Changing a nanobody's interface with pyridoxamine 5'-phosphate oxidase

The target was this sequence from a Chloroflexota pyridoxamine 5'-phosphate oxidase: MPRLERPHFDPSYGITGEPEGASWPATEAKLAASRNYWVATTRRDGAPHAKPVWGLWRDGALWFGCAANSVTGRNLARDPRIAVHLESGDDTVILEGRVQVIAPTPELVLAYNRKYAQPDDQEAEGAAWYRFAPSVALTWLESDFLKTAARWVFN

The starting binder was a nanobody: QVQLQESGGGLVQAGGSLRLSCAASGNMRGFSPMGWYRQAPGKEREFVAGISRKGKIKYADSVKGRFTISRDNAKNTVYLQMNSLKPEDTAVYYCAVRLLSEDGPSPFKYYWGQGTQVTVSS

Predicted starting complex, target first:
């Protein structure tokens, strides 16, 4: 379980206490139910790159892959820093941290393929696979931002 | 785009043999993994045999020792030699090619043929 904090607000707002309605298990349910995960990576010259990926949220991490020779694959090979966010700006989930390059287990590949109705094909040639366990997450409801905004800190 | 043309299906008696062919055409960048899947009535499509870009071959347990996959790189064609056929092998057989997907949300994209019927009578 990550540690719950307030975002860094200007002290003049007078906001105290923990965010209302903030729940990491509820956030994990949103992550697990999502089809697309928007990933932001850094190009060689520092420019941002973003694209949606398919992924599997499991065991506190997002598991996803891409072609190793794709822009995302080349960016992450150079700089593993990543930001990931879900679809909504009104019910927002943002994850930040670093990826780890991994060789997925057969069970993980099966679960991924089932989620996206893909053939049960275990061949991985040309793909790079990543485990992304965030170091920080940001969540809020736009309609009640000051009360619901939360910063989640992981070890 | 990739187009796949299967051929070689038909009706055969149990214990007999058939040879399926699948020719791939279109924009294939280098050799791509090719394989065979099958779907019997009322069942999900299942893997039968595949050959990777580097030539590594895999078979489903149900067909090992009876089926042989091979390819002709010059023709972008893959073959499935099916021996000792059983009624349980009755299905529509699909050829598939898997390409790396540089622009999509996943590492791979699959292309499928229209299928060829194999019927094994008892």
């Amino acid at each position: 379980m990550p540690r719950l904090e307030r975002p860094h607000f200007d002290p003049s707002y007078g906001i105290t206490g923990e965010p209302e309605g903030a729940s990491w298990p509820a956030t994990e349910a949103k992550l697990a139910a999502s089809r697309n995960y928007w990933v932001a990576t850094t190009r060689r010259d520092g420019a941002p790159h973003a694209k949606p990926v398919w992924g599997l949220w499991r065991d506190g991490a997002l598991w996803f892959g891409c072609a190793a020779n794709s822009v995302t694959g080349r960016n992450l090979a150079r700089d593993p820093r990543i930001a990931v966010h879900l679809e909504s700006g009104d019910d927002t989930v943002i994850l930040e941290g670093r990826v780890q390059v991994i060789a997925p287990t057969p069970e993980l590949v099966l679960a991924y393929n089932r989620k996206y109705a893909q053939p049960d094909d275990q061949e991985a040639e040309g793909a790079a696979w990543y485990r992304f366990a965030p170091s920080v997450a940001l969540t809020w409801l736009e309609s009640d931002f000051l009360k619901t905004a939360a910063r989640w800190v992981f070890n | 785009q990739v187009q796949l043309q299967e051929s070689g299906g038909g009706l055969v008696q149990a214990g007999g043999s058939l040879r399926l062919s699948c020719a791939a055409s279109g924009n294939m960048r280098g050799f791509s993994p090719m394989g065979w899947y099958r779907q019997a009535p009322g069942k999900e499509r299942e893997f039968v045999a595949g050959i990777s870009r580097k030539g590594k071959i895999k078979y489903a347990d149900s067909v090992k020792g009876r089926f042989t996959i091979s390819r002709d790189n010059a023709k972008n064609t893959v073959y499935l030699q099916m021996n000792s056929l059983k009624p349980e092998d009755t299905a529509v057989y699909y050829c598939a090619v898997r390409l790396l997907s540089e622009d999509g949300p996943s590492p791979f994209k699959y292309y499928w043929g229209q299928g060829t019927q194999v019927t094994v009578s008892s």

The site had two parts. Binder CDR3 residues 100 to 108 lay against target strands around V53, C66 and W129, while binder Y37, R98, Y110 and W112 met an acidic target loop spanning Q118 to G126. Numbering is sequential along each chain, and residues belong to the binder unless assigned to the target. All structures and binding outcomes were computed, with none measured in the lab.

In the first step, our model suggested that L100F with Y110Q greatly hindered recognition of the target. L100 had rested on target A67 and G126, and Y110 had covered target P119 while hydrogen bonding to target D121. The variant could not be placed reliably, so crowding at 100 and loss of the ring at 110 were only possible causes. The starting design remained the running best.

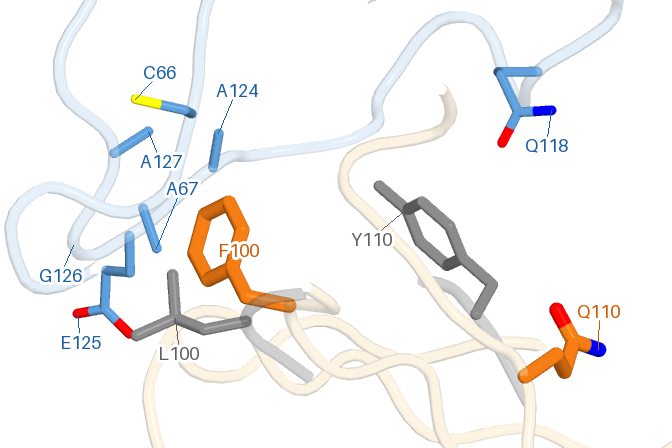
L100F and Y110Q are shown near target A67, Q118 and G126, with old side chains gray, new ones orange and target residues blue. Dashes in these pictures mark polar contacts in a single prediction; the text goes by what most predictions agree on, which may be fewer bonds.

Given R53K and P107I, the binder was predicted to bind better. R53 in CDR2 had only grazed target E125, and lysine made no lasting contact. Isoleucine at 107 kept proline's contacts with target G65, C66, A127 and W129 and also reached target Y112, suggesting a fuller fit in this largely nonpolar pocket. Nearby, P105 gained target P52, while E102 lost a hydrogen bond to target N69. Both changes were kept.

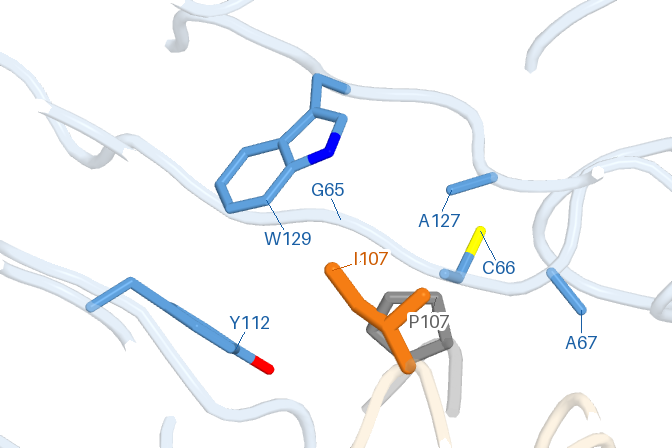
P107I is shown among target C66, Y112 and W129.

With G104D and F108W engineered in, the nanobody was modelled as a far looser partner. The G104 backbone had hydrogen bonded to target K51, and F108 had leaned on target A127. No dependable complex emerged. Aspartate may have restricted the loop's shape, or tryptophan may have been too large, and both were dropped.

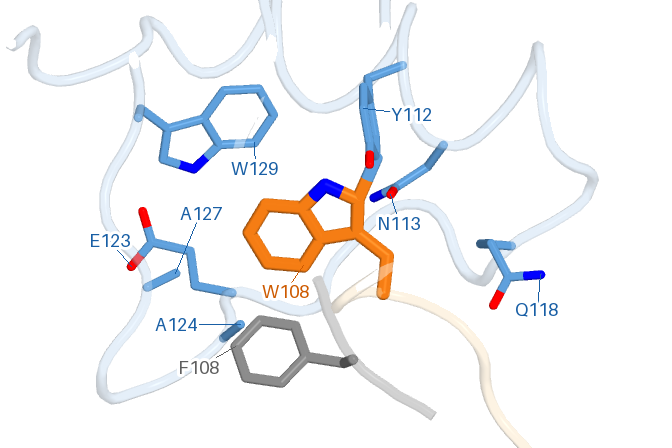
F108W is shown near target A124, A127 and W129.

With S101E and Y110K, predicted affinity fell sharply. Position 101 lost its faint contact with target K51 and A67. Lysine at 110 formed a salt bridge with target D121 but no longer covered target P119, hinting that a charge pair could not replace a ring lying on proline. Neither change was kept.

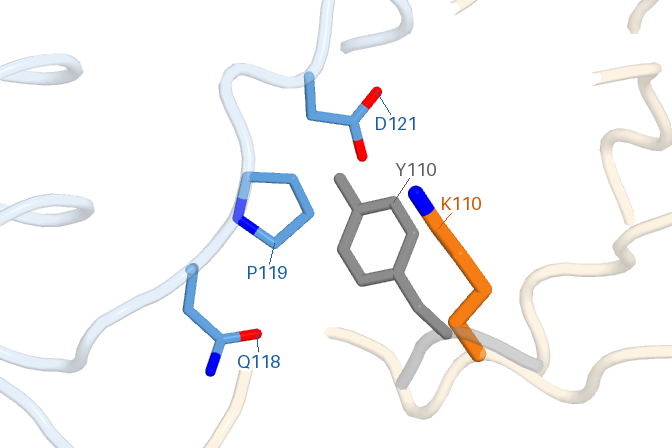
Y110K is shown beside target P119 and D121.

The model suggested that K58L with S106L strongly hindered recognition. K58 had brushed target Q122, and S106 had sat against target W54. Both swaps put a greasy side chain in place of a polar one, but with no trustworthy structure the cause stayed open. The pair was discarded.

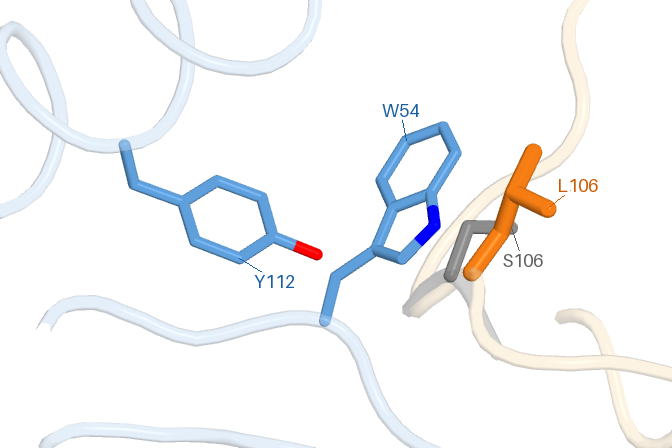
S106L is shown with target W54 and Y112.

Given D103S and Y110F, the binder was expected to bind worse. Serine at 103 only skimmed target K51, where aspartate had made no stable contact. Phenylalanine kept target P119 and added target Q118, but lacked the hydroxyl that had bonded to target D121, and F108 slipped off target A127. Tyrosine plausibly served through both ring and hydroxyl. The running best stood.

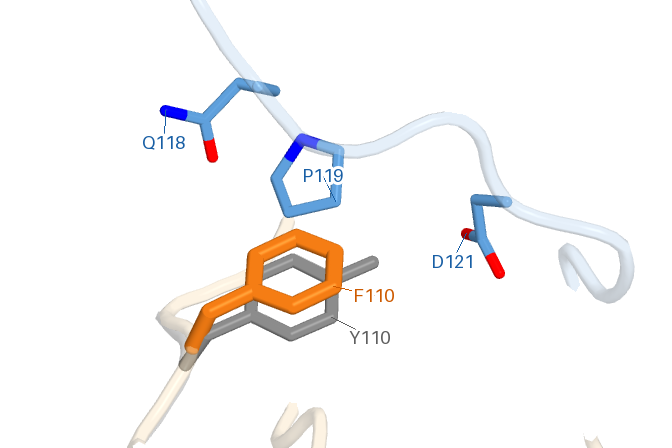
Y110F is shown with target Q118, P119 and D121.

Engineering in S101G and F108P gave a much looser predicted partner, with no settled binding position. The changes removed a light touch on target K51 and A67 and the ring against target A127. Glycine and proline also alter backbone freedom, so CDR3 may have changed shape. Both were set aside.

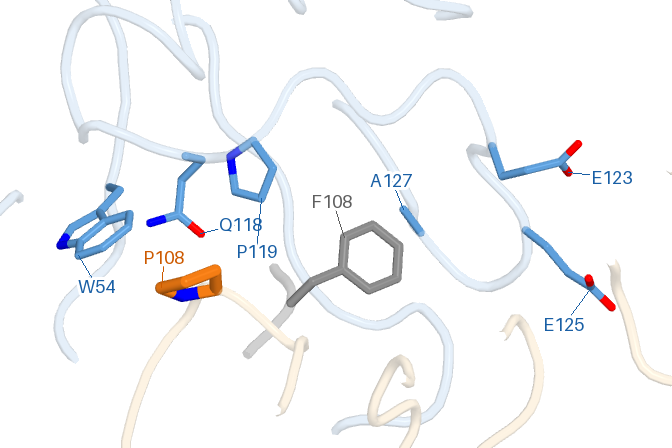
F108P, with the variant laid onto the earlier design's pose, is shown near target P119 and A127.

With L100F and I107S, computed affinity dropped steeply, and the pair was rejected. The new contacts could not be established. Small, polar serine would probably underfill the pocket at target Y112 and W129, while phenylalanine again displaced leucine from target A67 and G126.

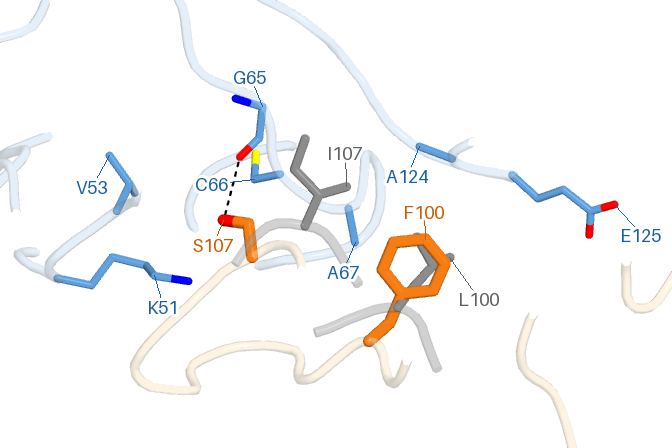
I107S and L100F are shown near target G65, C66 and A67.

Our model indicated that L100I with G104S severely hindered recognition, so neither was retained. Even these modest swaps left the binder's placement uncertain. Isoleucine branches closer to the backbone than leucine and may have fitted target A67 and G126 poorly, or serine may have disturbed the backbone bond to target K51.

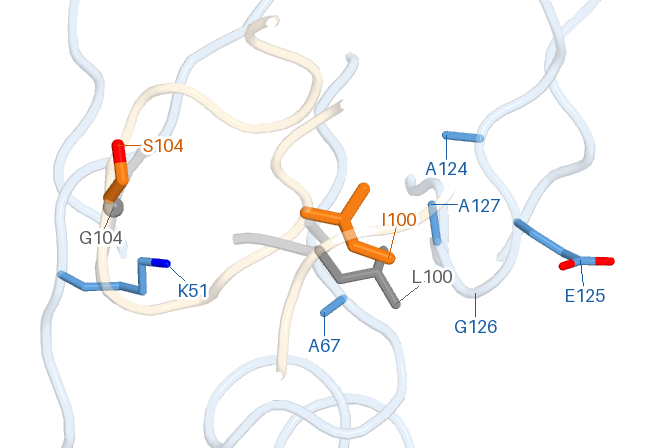
L100I and G104S are shown near target K51, A67 and G126.

Given G50L and K54S in CDR2, the binder was predicted to bind better. Leucine reached target E123, where glycine had offered nothing, a reminder that glutamate has a carbon stem to pack against. K54 had scarcely met target E125, whereas S54 hydrogen bonded to it through both backbone and side chain. Both changes joined the running best.

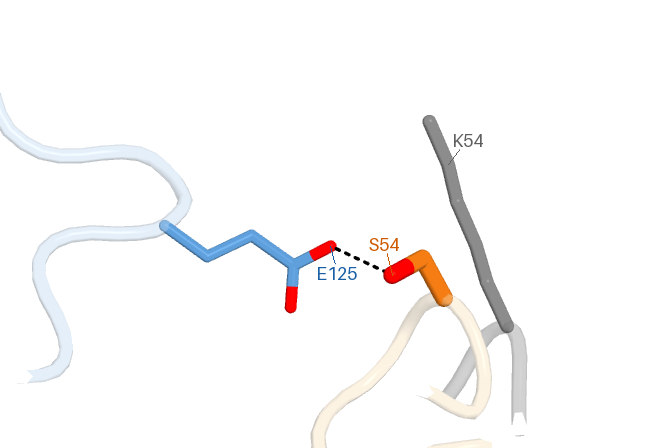
K54S is shown beside target E125.

With K58R and I107P built in, the nanobody became a looser partner in the model. Arginine traded lysine's hydrogen bonds to the target backbone at D121 and Q122 for one at target D120, and lay against target Q122. Proline gave up target Y112, and P105 lost target P52, undoing earlier gains. The changes were not carried forward.

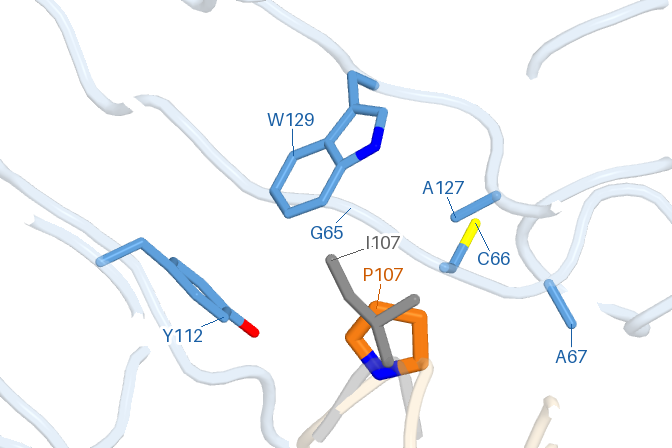
I107P is shown among target C66, Y112 and W129.

With S54Y alone, predicted affinity stayed about the same. Tyrosine lost serine's hydrogen bonds to target E125 and found no stable replacement. Those bonds therefore seemed to add little, suggesting that G50L had mattered more in the earlier pair. Serine stayed.

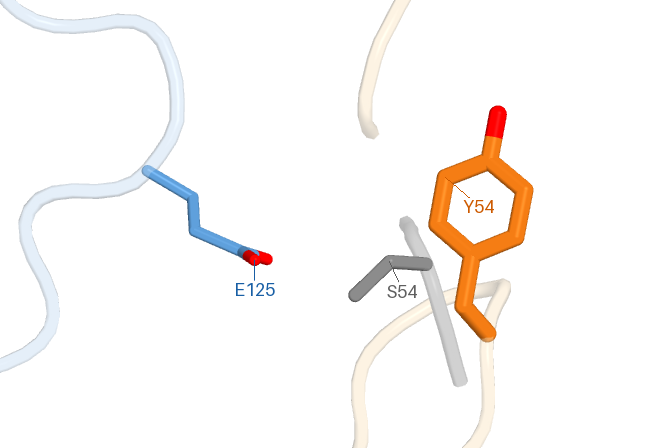
S54Y is shown beside target E125.

The model suggested that L100G with I107R greatly hindered recognition, and it produced no credible arrangement. Glycine removed the side chain that had met target A67 and G126, while arginine would have brought a long, charged group into the nonpolar pocket. Either could have been responsible, and both were dropped.

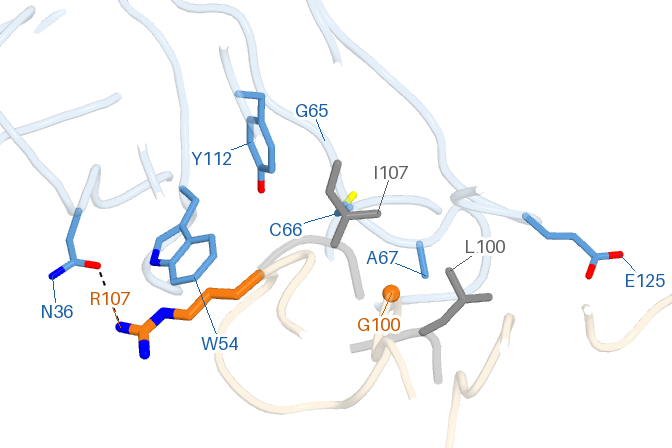
I107R and L100G are shown near target C66, A67 and Y112.

Given R98K alone, the binder was expected to bind better. Lysine preserved the salt bridge with target D121 and the hydrogen bond to the target E123 backbone, while its packing shifted from target E123 to D121. K58 also gained a salt bridge with target E123. The slimmer cation perhaps fitted the acidic loop more easily, and it was kept.

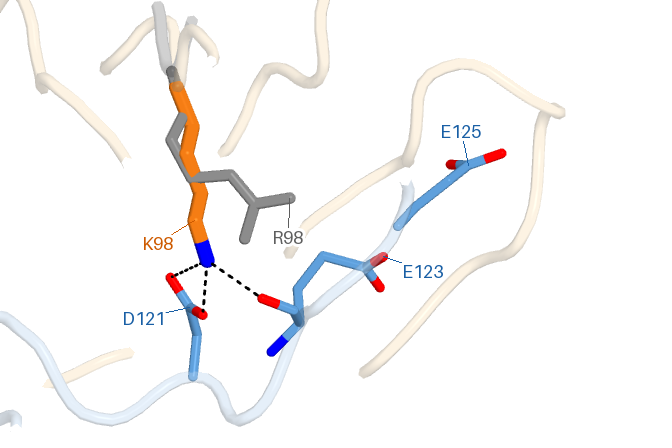
R98K is shown with target D121, E123 and E125.

Engineering in P33A and S52T gave a tighter predicted partner. Serine had only brushed target E123 and E125, but threonine, with its extra methyl group, packed against both and hydrogen bonded to the latter. Position 33 in CDR1 made no steady contact either way, though removing proline may have helped S32 form its new bond to the target E125 backbone. Some contacts of K98 and I107 were lost, but the pair entered the running best.

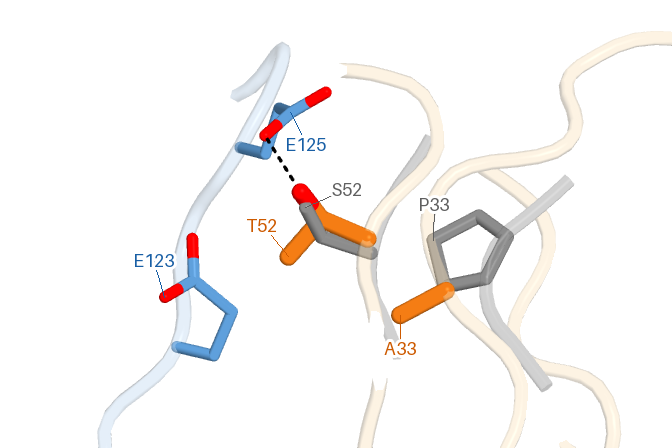
S52T and P33A are shown near target E123 and E125.

With L50G and I107P, computed affinity decreased. Glycine surrendered leucine's packing on target D121 and E123, and framework residues Y37 and F47 lost their hold on target D121. Proline regained target A127 but again lost target Y112. The two reversions could not be weighed separately, and neither was kept.

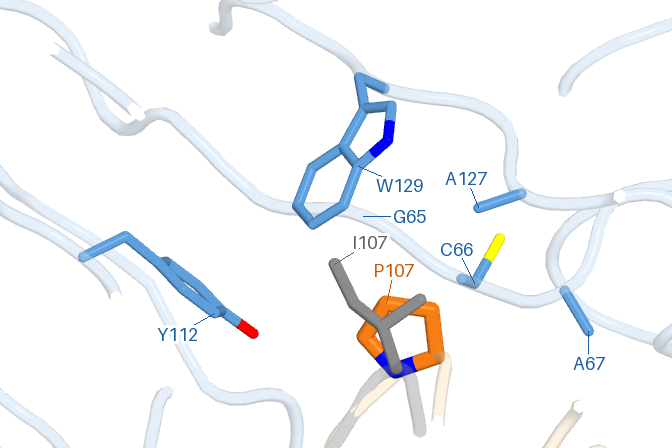
I107P is shown with target Y112, A127 and W129.

Our model suggested that L50E with K56R hindered recognition. Glutamate replaced leucine's packing with a negative charge close to target D121, probably a repulsive pairing. Arginine lost the salt bridge from K56 to target E123 and only grazed target E125. The running best was unchanged.

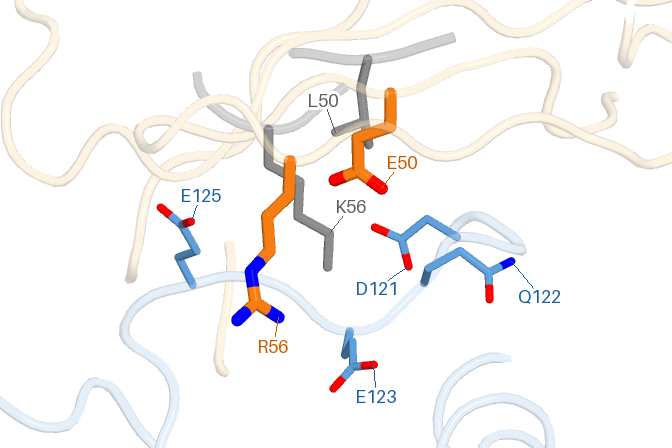
L50E and K56R are shown near target D121, E123 and E125.

The best design overall carried P33A, G50L, S52T, R53K, K54S, R98K and P107I. It was predicted to bind far better than the start, with a confidently modelled interface.

Its sequence was: QVQLQESGGGLVQAGGSLRLSCAASGNMRGFSAMGWYRQAPGKEREFVALITKSGKIKYADSVKGRFTISRDNAKNTVYLQMNSLKPEDTAVYYCAVKLLSEDGPSIFKYYWGQGTQVTVSS

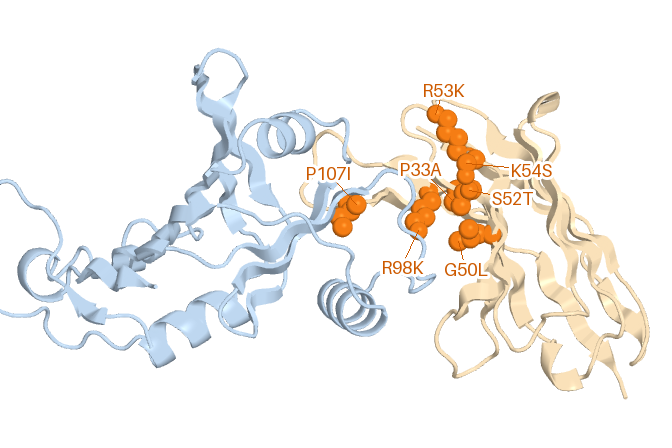
The whole final complex is shown with the target pale blue, the binder pale orange and side chains that differ from the start as orange spheres.

Against the target's strands, the predictions favored a largely nonpolar CDR3: leucine at 100, isoleucine at 107 reaching target Y112 and W129, and phenylalanine at 108, with G104 and P105 making backbone bonds to target K51 and W54. Along the acidic loop, they favored lysine at 98 and tyrosine at 110 for target D121, leucine at 50 for packing, and threonine at 52 for target E123 and E125. Lysines at 56 and 58 supplied further polar contacts, while position 54 accepted serine or tyrosine.

The predictions disfavored designs with a negative charge at 50, proline or a polar residue at 107, loss of the ring or hydroxyl at 110, or replacements at 100, 104 and 108. These warnings all came from paired changes, so they apply most firmly to the combinations tried.